# Designing a minibinder against a bacterial ester cyclase, one substitution at a time

The target is a bacterial ester cyclase, and the chosen site poses a mixed problem. Its strands offer backbone groups that want hydrogen-bonding partners. Between them lie greasy aromatic surfaces (Trp34, Trp65, Phe67), and charged residues such as Lys8, Arg21, Asp23 and Lys73 sit close by. A binder has to cover the grease without stranding the polar groups.

Target sequence: MAYVQGWKTGFPDMVGKCENRIDAGDVLVEECSWTSTNTGNLVAPDGSTIPPTGKIVNLKNVLIWEFQDGKVKSVKNYLDMMTMLSQLGLAG

The 67-residue starting binder answers with one strand and three helices. Its strand, Gly7 to Phe13, pairs backbone to backbone with target residues Leu79, Asn77, Val75 and Lys73. Its helices cover the aromatic surfaces.

Starting binder, the first parent sequence: MPPDPFGFFEMIFEPDDPDPVTKEEVERPEDSFEIQARAVRKFLERADPEQREYAEGWLGMLEAAIN

Co-folded model of the target and the binder:
């Protein structure tokens, strides 16, 4: 696992919305966008603390919901984490 | 750049769950983050340790965004 952690602490003002929904019956696709300022600590993959950068992030993800018999069978989440890490100055 | 742990995560749900997330719930766009959070909490009931870290992070983002 090589994730940056502590998202709730690092982004206490996170806001977002989901839009651009495509309903294909047994499949529904939606795009969500998120924005926040990094004012709190994050946790690096090695467990060390990343101090607040003060930078604004804009994050997007796509959800693909699959249904069977009126129930959710699966959800796929495609999150553009590399763009967000670049905005924070943490990618590369 | 790390392989594959960025940007993709799949939740698969049990068809016989007595309290499933329903298509009708998902189709209401004004509740999207709340329904996503409900789905993640349902998934976490049975998630493997490797899946838990991503799912808990995603839930934390959703909870921060729900007003």
């Amino acid at each position: 696992m090589a994730y940056v952690q502590g998202w709730k602490t690092g982004f206490p003002d996170m806001v977002g919305k989901c839009e651009n929904r495509i309903d294909a019956g047994d499949v529904l696709v939606e795009e969500c966008s998120w924005t926040s300022t990094n004012t709190g600590n994050l946790v690096a993959p090695d467990g060390s603390t990343i101090p607040p950068t003060g930078k604004i992030v804009n994050l997007k993800n796509v959800l693909i919901w699959e249904f069977q018999d009126g129930k959710v069978k699966s959800v796929k989440n495609y999150l553009d984490m590399m763009t967000m890490l670049s905005q924070l100055g943490l990618a590369g | 750049m790390p392989p594959d742990p960025f940007g993709f995560f799949e939740m698969i749900f049990e068809p016989d769950d007595p309290d499933p997330v329903t298509k009708e719930e998902v189709e209401r766009p004004e509740d999207s983050f709340e329904i996503q959070a409900r789905a993640v909490r349902k998934f976490l009931e049975r998630a493997d340790p490797e899946q838990r870290e991503y799912a808990e992070g995603w839930l934390g983002m959703l909870e921060a965004a729900i007003n």

The structures and binding outcomes below all come from a structure prediction model; nothing here has been measured.

## 1. Y54F, W58V, E63L

Model output for Y54F, W58V and E63L together: impaired binding to the target. The parent sequence stays as it was.

All three positions are on the binder's helix 3. Tyr54 rests on the target's Tyr3, and Phe54 still does. Trp58 covers Leu63 and Asn77, whereas the smaller Val58 reaches neither. Glu63 forms a salt bridge with the target's Lys8, which Leu63 cannot do. The likely cost is the lost aromatic bulk, the lost charge pair or both; this round cannot separate them.

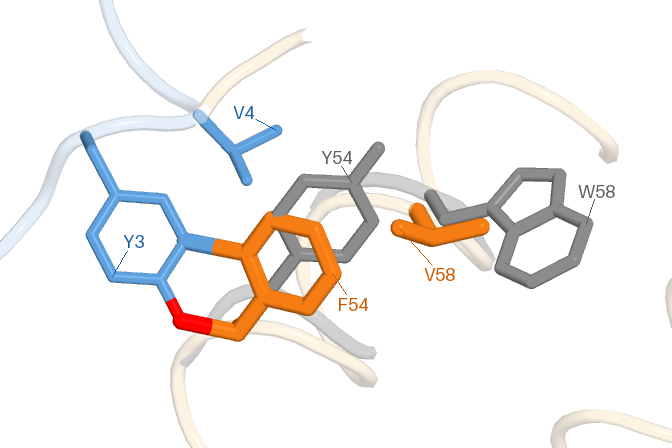
Close-up of Y54F and W58V, with the old side chain in gray, the new one in orange and target residues Tyr3 and Val4 in blue; the old binder is laid onto the new pose. The close-ups each come from a single predicted structure, whose polar contacts are dashed; the text goes by what most predictions agree on, which may be fewer bonds.

## 2. A39S

Variant A39S is annotated, by prediction, as affinity-preserving. The parent sequence is unchanged.

Residue 39 is on helix 2, against the target's Trp65. Ala39 touches that ring through a small side chain, and Ser39 keeps the contact. Serine adds a hydroxyl but little size, which probably explains why the swap is tolerated.

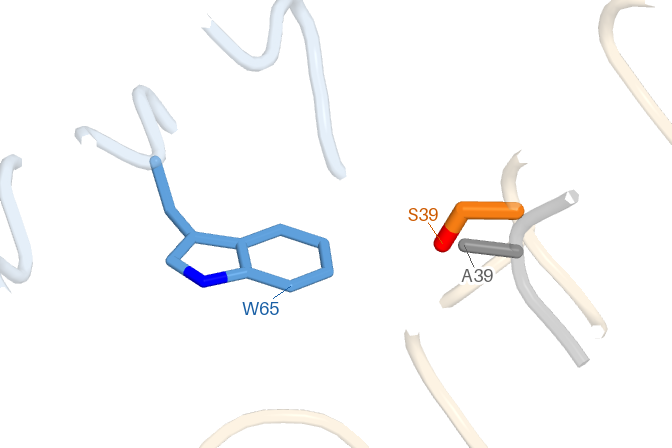
Close-up of A39S beside target residue Trp65.

## 3. F8Y, I12T, E27K

Swapped into the parent sequence, the F8Y, I12T and E27K changes are not predicted to alter binding to the target. None is carried forward.

On the binder's strand, Tyr8 keeps Phe8's contacts with Lys76 and Tyr78, and residue 12 only grazes Lys73 and Ser74 either way. The larger change is on helix 1. Glu27 sits near the target's Asp23, like charge facing like. Lys27 forms a salt bridge with Asp23 and a side-chain hydrogen bond to the backbone of Gly25. However, the binder's own Lys23 gives up its bond to that same backbone, so the gain may be partly a trade.

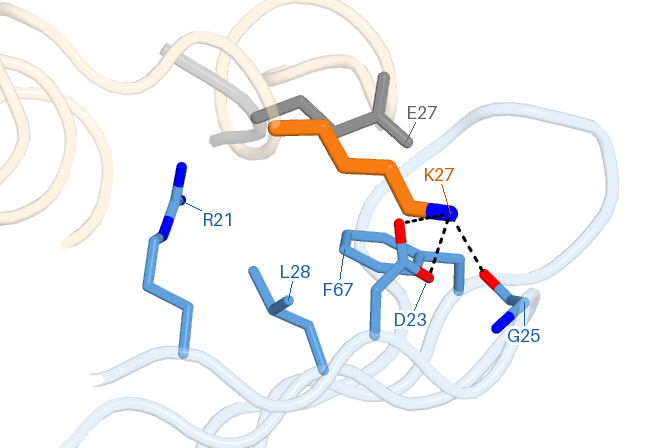
Close-up of E27K with target residues Arg21, Asp23, Gly25, Leu28 and Phe67.

## 4. E27R

Engineered into the parent sequence, the E27R mutation is predicted to preserve binding to the target. Glu27 therefore stays for now.

Arg27, like Lys27 before it, replaces the like-charge approach to Asp23 with a salt bridge, and its backbone bonds to the target's Arg21. With no other substitution present, this is a clean test: correcting the charge here does not register as a gain. One possible reason is that a surface salt bridge repays little more than the cost of pulling both charges out of water.

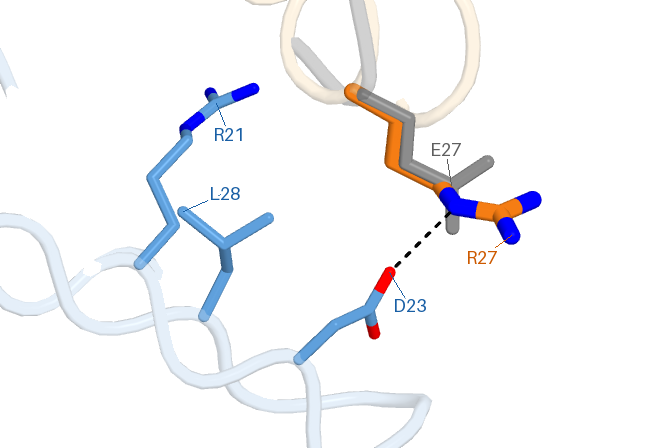
Close-up of E27R with target residues Arg21, Asp23 and Leu28.

## 5. E50D, E53V, A65L

Together, E50D, E53V and A65L are predicted to render the binder neither more nor less potent at binding the target. The parent sequence stands.

All three lie on helix 3. Residue 50 makes no lasting contact as Glu or Asp. Glu53 hydrogen-bonds to the target's Gln5; Val53 loses that bond and leans on Tyr3 instead. Ala65 lies against Trp34, and the longer Leu65 also reaches Met14 and Val15. Added greasy contact may be offsetting the lost polar one, though the combination hides each share.

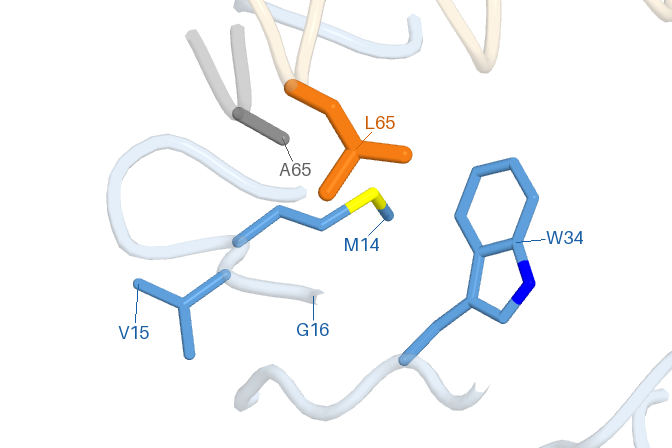
Close-up of A65L with target residues Met14, Val15, Gly16 and Trp34.

## 6. E27L, S32A, W58F

Model output for E27L, S32A and W58F together: improved binding to the target. All three are carried forward into the new parent sequence.

Leu27 leaves the like-charge approach to Asp23 and settles on the target's Leu28. On helix 2, Ala32 still touches Cys18 but gives up Ser32's hydrogen bond to Glu30. On helix 3, Phe58 keeps Leu63, loses Asn77 and gains Trp34. The shared theme is more greasy surface against greasy surface, a plausible source of the gain. No single substitution can claim it, and round 4 argues against charge relief at 27 as the whole story.

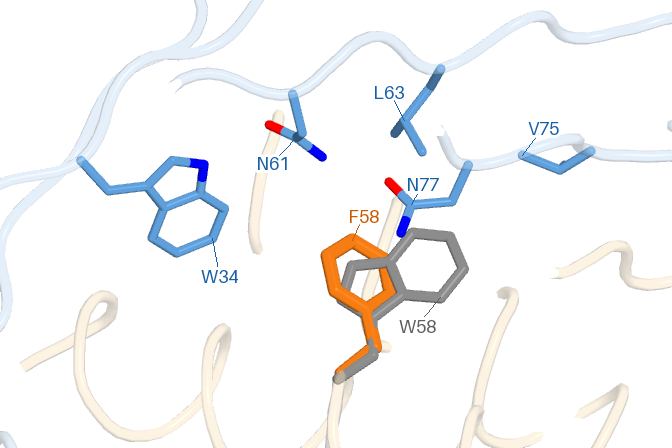
Close-up of W58F with target residues Trp34, Asn61, Leu63, Val75 and Asn77.

## 7. G57S

Variant G57S is annotated, by prediction, as affinity-enhancing. It joins the parent sequence.

Gly57, on helix 3, has no side chain and only grazes the target's Val4 and Trp7. Ser57 rests on Tyr3, and its side chain hydrogen-bonds to the backbone of Val4 and to Trp7. The binder's backbone at 57 also bonds to Trp7. As the only substitution in the round, G57S earns the credit, probably because a small hydroxyl satisfies polar groups that glycine leaves unanswered.

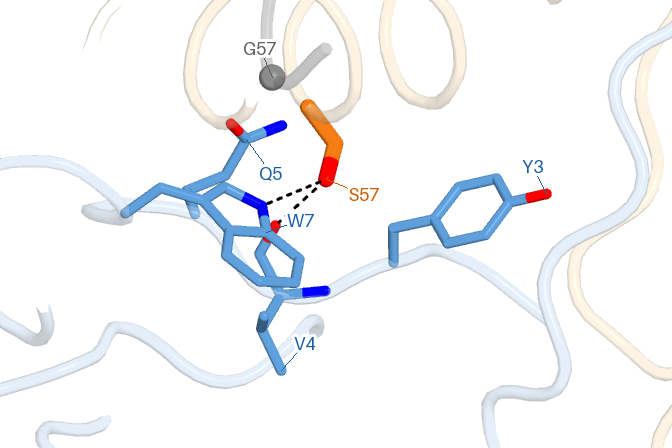
Close-up of G57S with target residues Tyr3, Val4, Gln5 and Trp7.

## 8. F6P, F8Y, V21I

Swapped into the parent sequence, the F6P, F8Y and V21I changes are not predicted to alter binding to the target. None is kept.

In the loop before the strand, Phe6 touches Asp80, while Pro6 touches Met81. Tyr8 again holds Lys76 and Tyr78. Ile21 preserves both the backbone pairing and the side-chain contact with Val72. These are mostly like-for-like exchanges of greasy or aromatic groups, which fits the flat result.

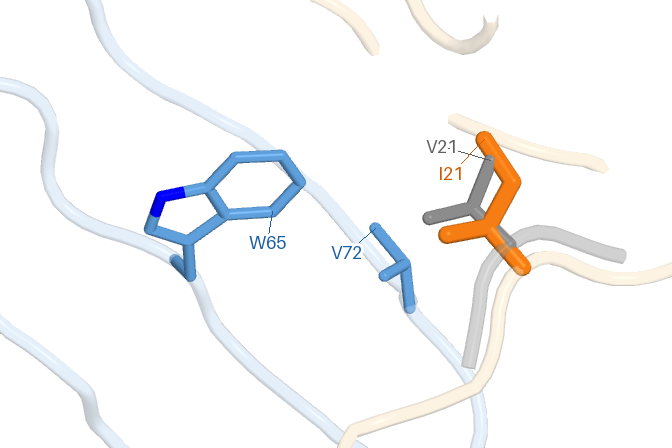
Close-up of V21I with target residues Trp65 and Val72.

## 9. F6P, F13E, P29A

Engineered into the parent sequence, the F6P, F13E and P29A mutations are together predicted to loosen binding to the target. The parent sequence is unchanged.

Phe13, on the strand, lies across Val72, Lys73, Ser74 and Val75. Glu13 keeps the backbone pairing with Lys73 but touches only Val72 and Lys73. Pro29 merely grazed Arg21, and Ala29 loses even that. F6P also sat in the neutral round 8, so suspicion falls more on the other two, and most naturally on trading a broad greasy ring for a charged chain.

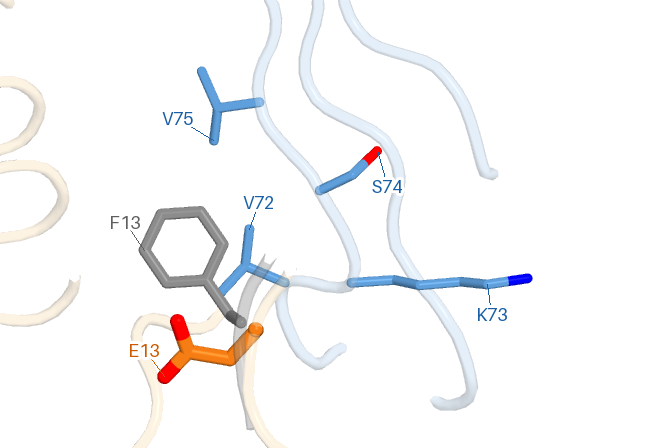
Close-up of F13E with target residues Val72, Lys73, Ser74 and Val75.

## 10. K23R, F33L, M61Y

Together, K23R, F33L and M61Y are predicted to render the binder much less potent at binding the target. All three are dropped.

Arg23, on helix 1, reproduces every contact of Lys23, including the salt bridge with Asp23. Phe33, on helix 2, covers Gly16, Lys17, Cys18, Cys32 and Trp34; Leu33 keeps only Gly16 and Trp34. On helix 3, Tyr61 holds Trp7 and Trp34, swapping Leu79 for Met14. Losing the ring at 33 is a reasonable suspect, but the round does not isolate it.

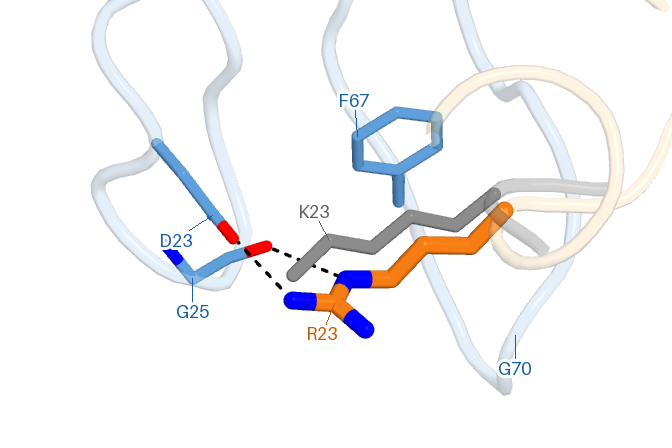
Close-up of K23R with target residues Asp23, Gly25, Phe67 and Gly70.

## 11. E24A

Model output for E24A: unaltered binding to the target. The parent sequence remains in place.

Glu24 is on helix 1 and makes no lasting contact with the target; neither does Ala24. Removing a charge that has no partner across the interface would be expected to matter little. Phe6 loses its touch on Asp80 in this model, without visible consequence.

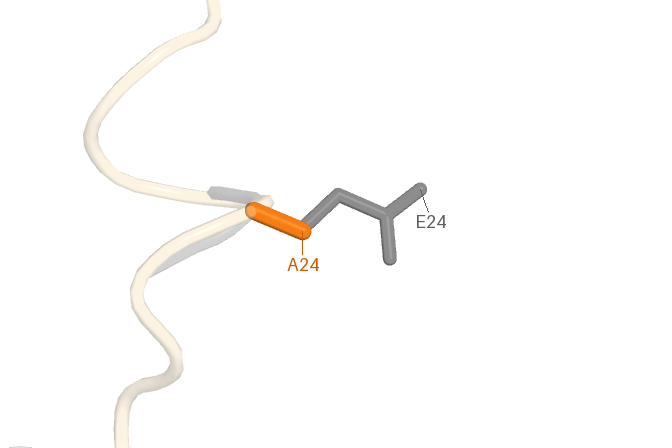
Close-up of E24A, where no target residue is close enough to be drawn.

## 12. M1F, T22M, K23H

The variant carrying M1F, T22M and K23H is annotated, by prediction, as strongly affinity-lowering. Nothing is carried forward.

Met1 has no lasting contact in the parent sequence, and Thr22 only skims Phe67, Gly70 and Lys71. Lys23 does far more: a salt bridge with Asp23, a side-chain bond to the backbone of Gly25, backbone pairing with Gly70 and contact with Phe67. The model cannot place this variant reliably on the target, so its new contacts cannot be read. Histidine's shorter, weakly charged side chain may be a poor stand-in for lysine, but the other two substitutions remain possible causes.

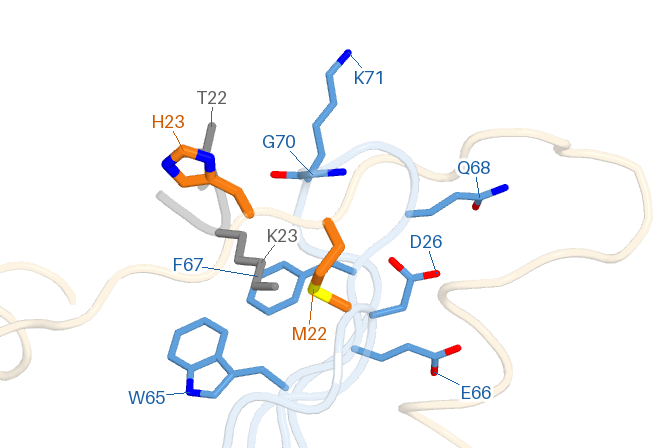
Close-up of T22M and K23H, with the variant laid onto the earlier design's pose and target residues Asp26, Trp65, Glu66, Phe67, Gln68, Gly70 and Lys71 drawn.

## 13. F6W, E56L, F58H

Swapped into the parent sequence, the F6W, E56L and F58H changes are not predicted to alter binding to the target. The parent sequence stays.

Trp6 trades Asp80 for light touches on Leu79 and Met81. Residue 56, on helix 3, grazes Gln5 as either Glu or Leu. His58 loses Trp34 and holds Asn61, Leu63 and Asn77 only loosely. The contacts look thinner, so they do not explain the unchanged result.

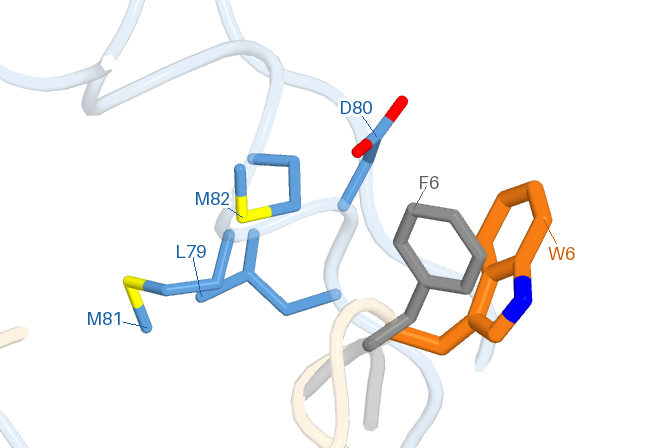
Close-up of F6W with target residues Leu79, Asp80, Met81 and Met82.

## 14. L62F

Engineered into the parent sequence, the L62F mutation is predicted to loosen binding to the target. Leu62 is retained.

Residue 62 is on helix 3, against Trp34, and Phe62 still touches that ring. Elsewhere, Phe58 loses Leu63 and Phe6 loses Asp80. The bulkier ring may be crowding its surroundings, at the expense of neighboring contacts.

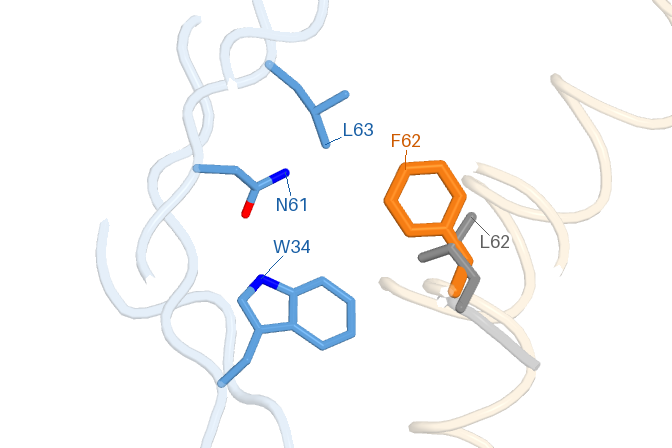
Close-up of L62F with target residues Trp34, Asn61 and Leu63.

## 15. F6P

On its own, F6P is predicted to render the binder neither more nor less potent at binding the target. Phe6 stays by default.

Phe6 touches Asp80. Pro6 gives that up for faint contacts with Met1, Ala2, Leu79 and Met81, while neighboring Gly7 gains a backbone pairing with Ala2. An aromatic ring beside a charged residue probably earns little here, so its loss is affordable.

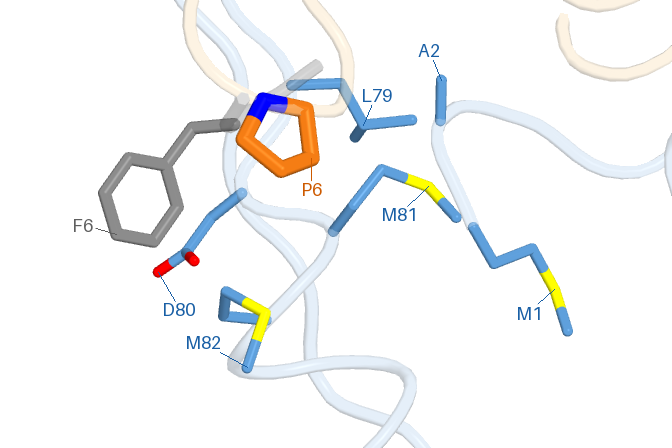
Close-up of F6P with target residues Met1, Ala2, Leu79, Asp80, Met81 and Met82.

## 16. M61W

Model output for M61W: strongly impaired binding to the target. Met61 is retained.

Met61, on helix 3, sits against Trp7, Trp34 and Leu79. Trp61 keeps the two tryptophans, loses Leu79 and adds Met14, Leu59 and Met84. The contact list grows while predicted binding falls sharply, so contacts alone do not explain the result. A side chain too large for its space is one possible reading.

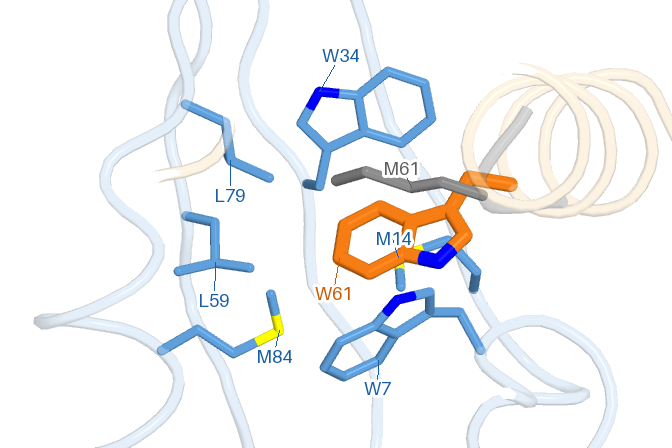
Close-up of M61W with target residues Trp7, Met14, Trp34, Leu59, Leu79 and Met84.

## 17. F33Y, E53F, S57A

The variant carrying F33Y, E53F and S57A is annotated, by prediction, as strongly affinity-lowering. The parent sequence is unchanged.

Tyr33 keeps all of Phe33's contacts and adds side-chain hydrogen bonds to the backbones of Lys17 and Ser33. Phe53 moves onto Tyr3, and the backbone bond to Gln5 disappears. Ala57 loses Ser57's hydrogen bonds to Val4 and Trp7. Losing that hydroxyl fits the gain seen in round 7, but the size of the drop cannot be assigned to one position.

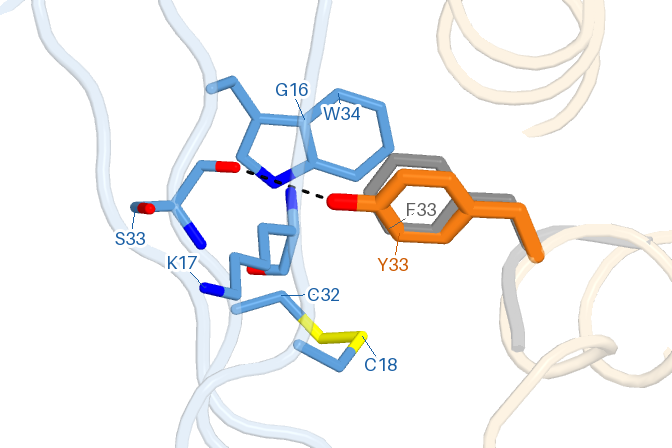
Close-up of F33Y with target residues Gly16, Lys17, Cys18, Cys32, Ser33 and Trp34.

## The best design and what this target wants

The best predicted design carries E27L, S32A, G57S and W58F.

Final binder: MPPDPFGFFEMIFEPDDPDPVTKEEVLRPEDAFEIQARAVRKFLERADPEQREYAESFLGMLEAAIN

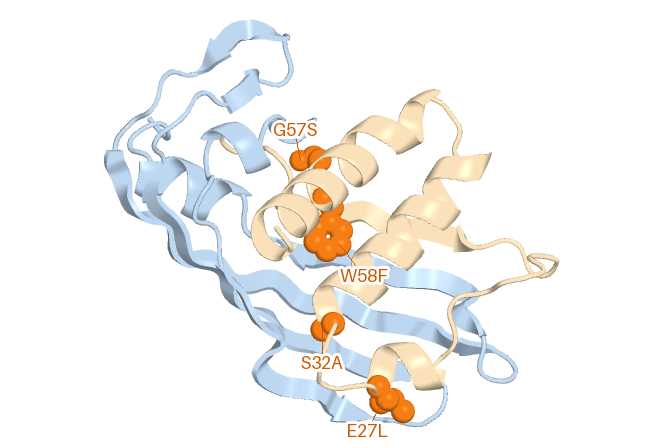
The whole final complex, with the target in pale blue, the binder in pale orange and the side chains that differ from the start as orange spheres.

The predictions favor a binder strand whose backbone pairs with target residues 73 to 79, though no round tests that pairing directly. Along it, position 13 seems to want a broad greasy ring rather than a charge, while position 8 accepts Phe or Tyr.

Helix 3 carries the clearest lessons. Position 57 wants a small hydroxyl that can reach Val4 and Trp7. Positions 61 and 62 favor Met and Leu against the tryptophans; larger aromatic rings there are best avoided. Position 58 suits Phe, although His is tolerated in one combination.

On helix 2, Phe33 is the safest choice, since both replacements appear in sharply weaker combinations. Position 39 should stay small. On helix 1, keep Lys23, with the caveat that its replacements were never tested alone. At position 27, a salt bridge to Asp23 brings no predicted gain, while Leu belongs to a combination that does. Positions 6 and 24 are forgiving, and so are better places to adjust other properties than to seek affinity.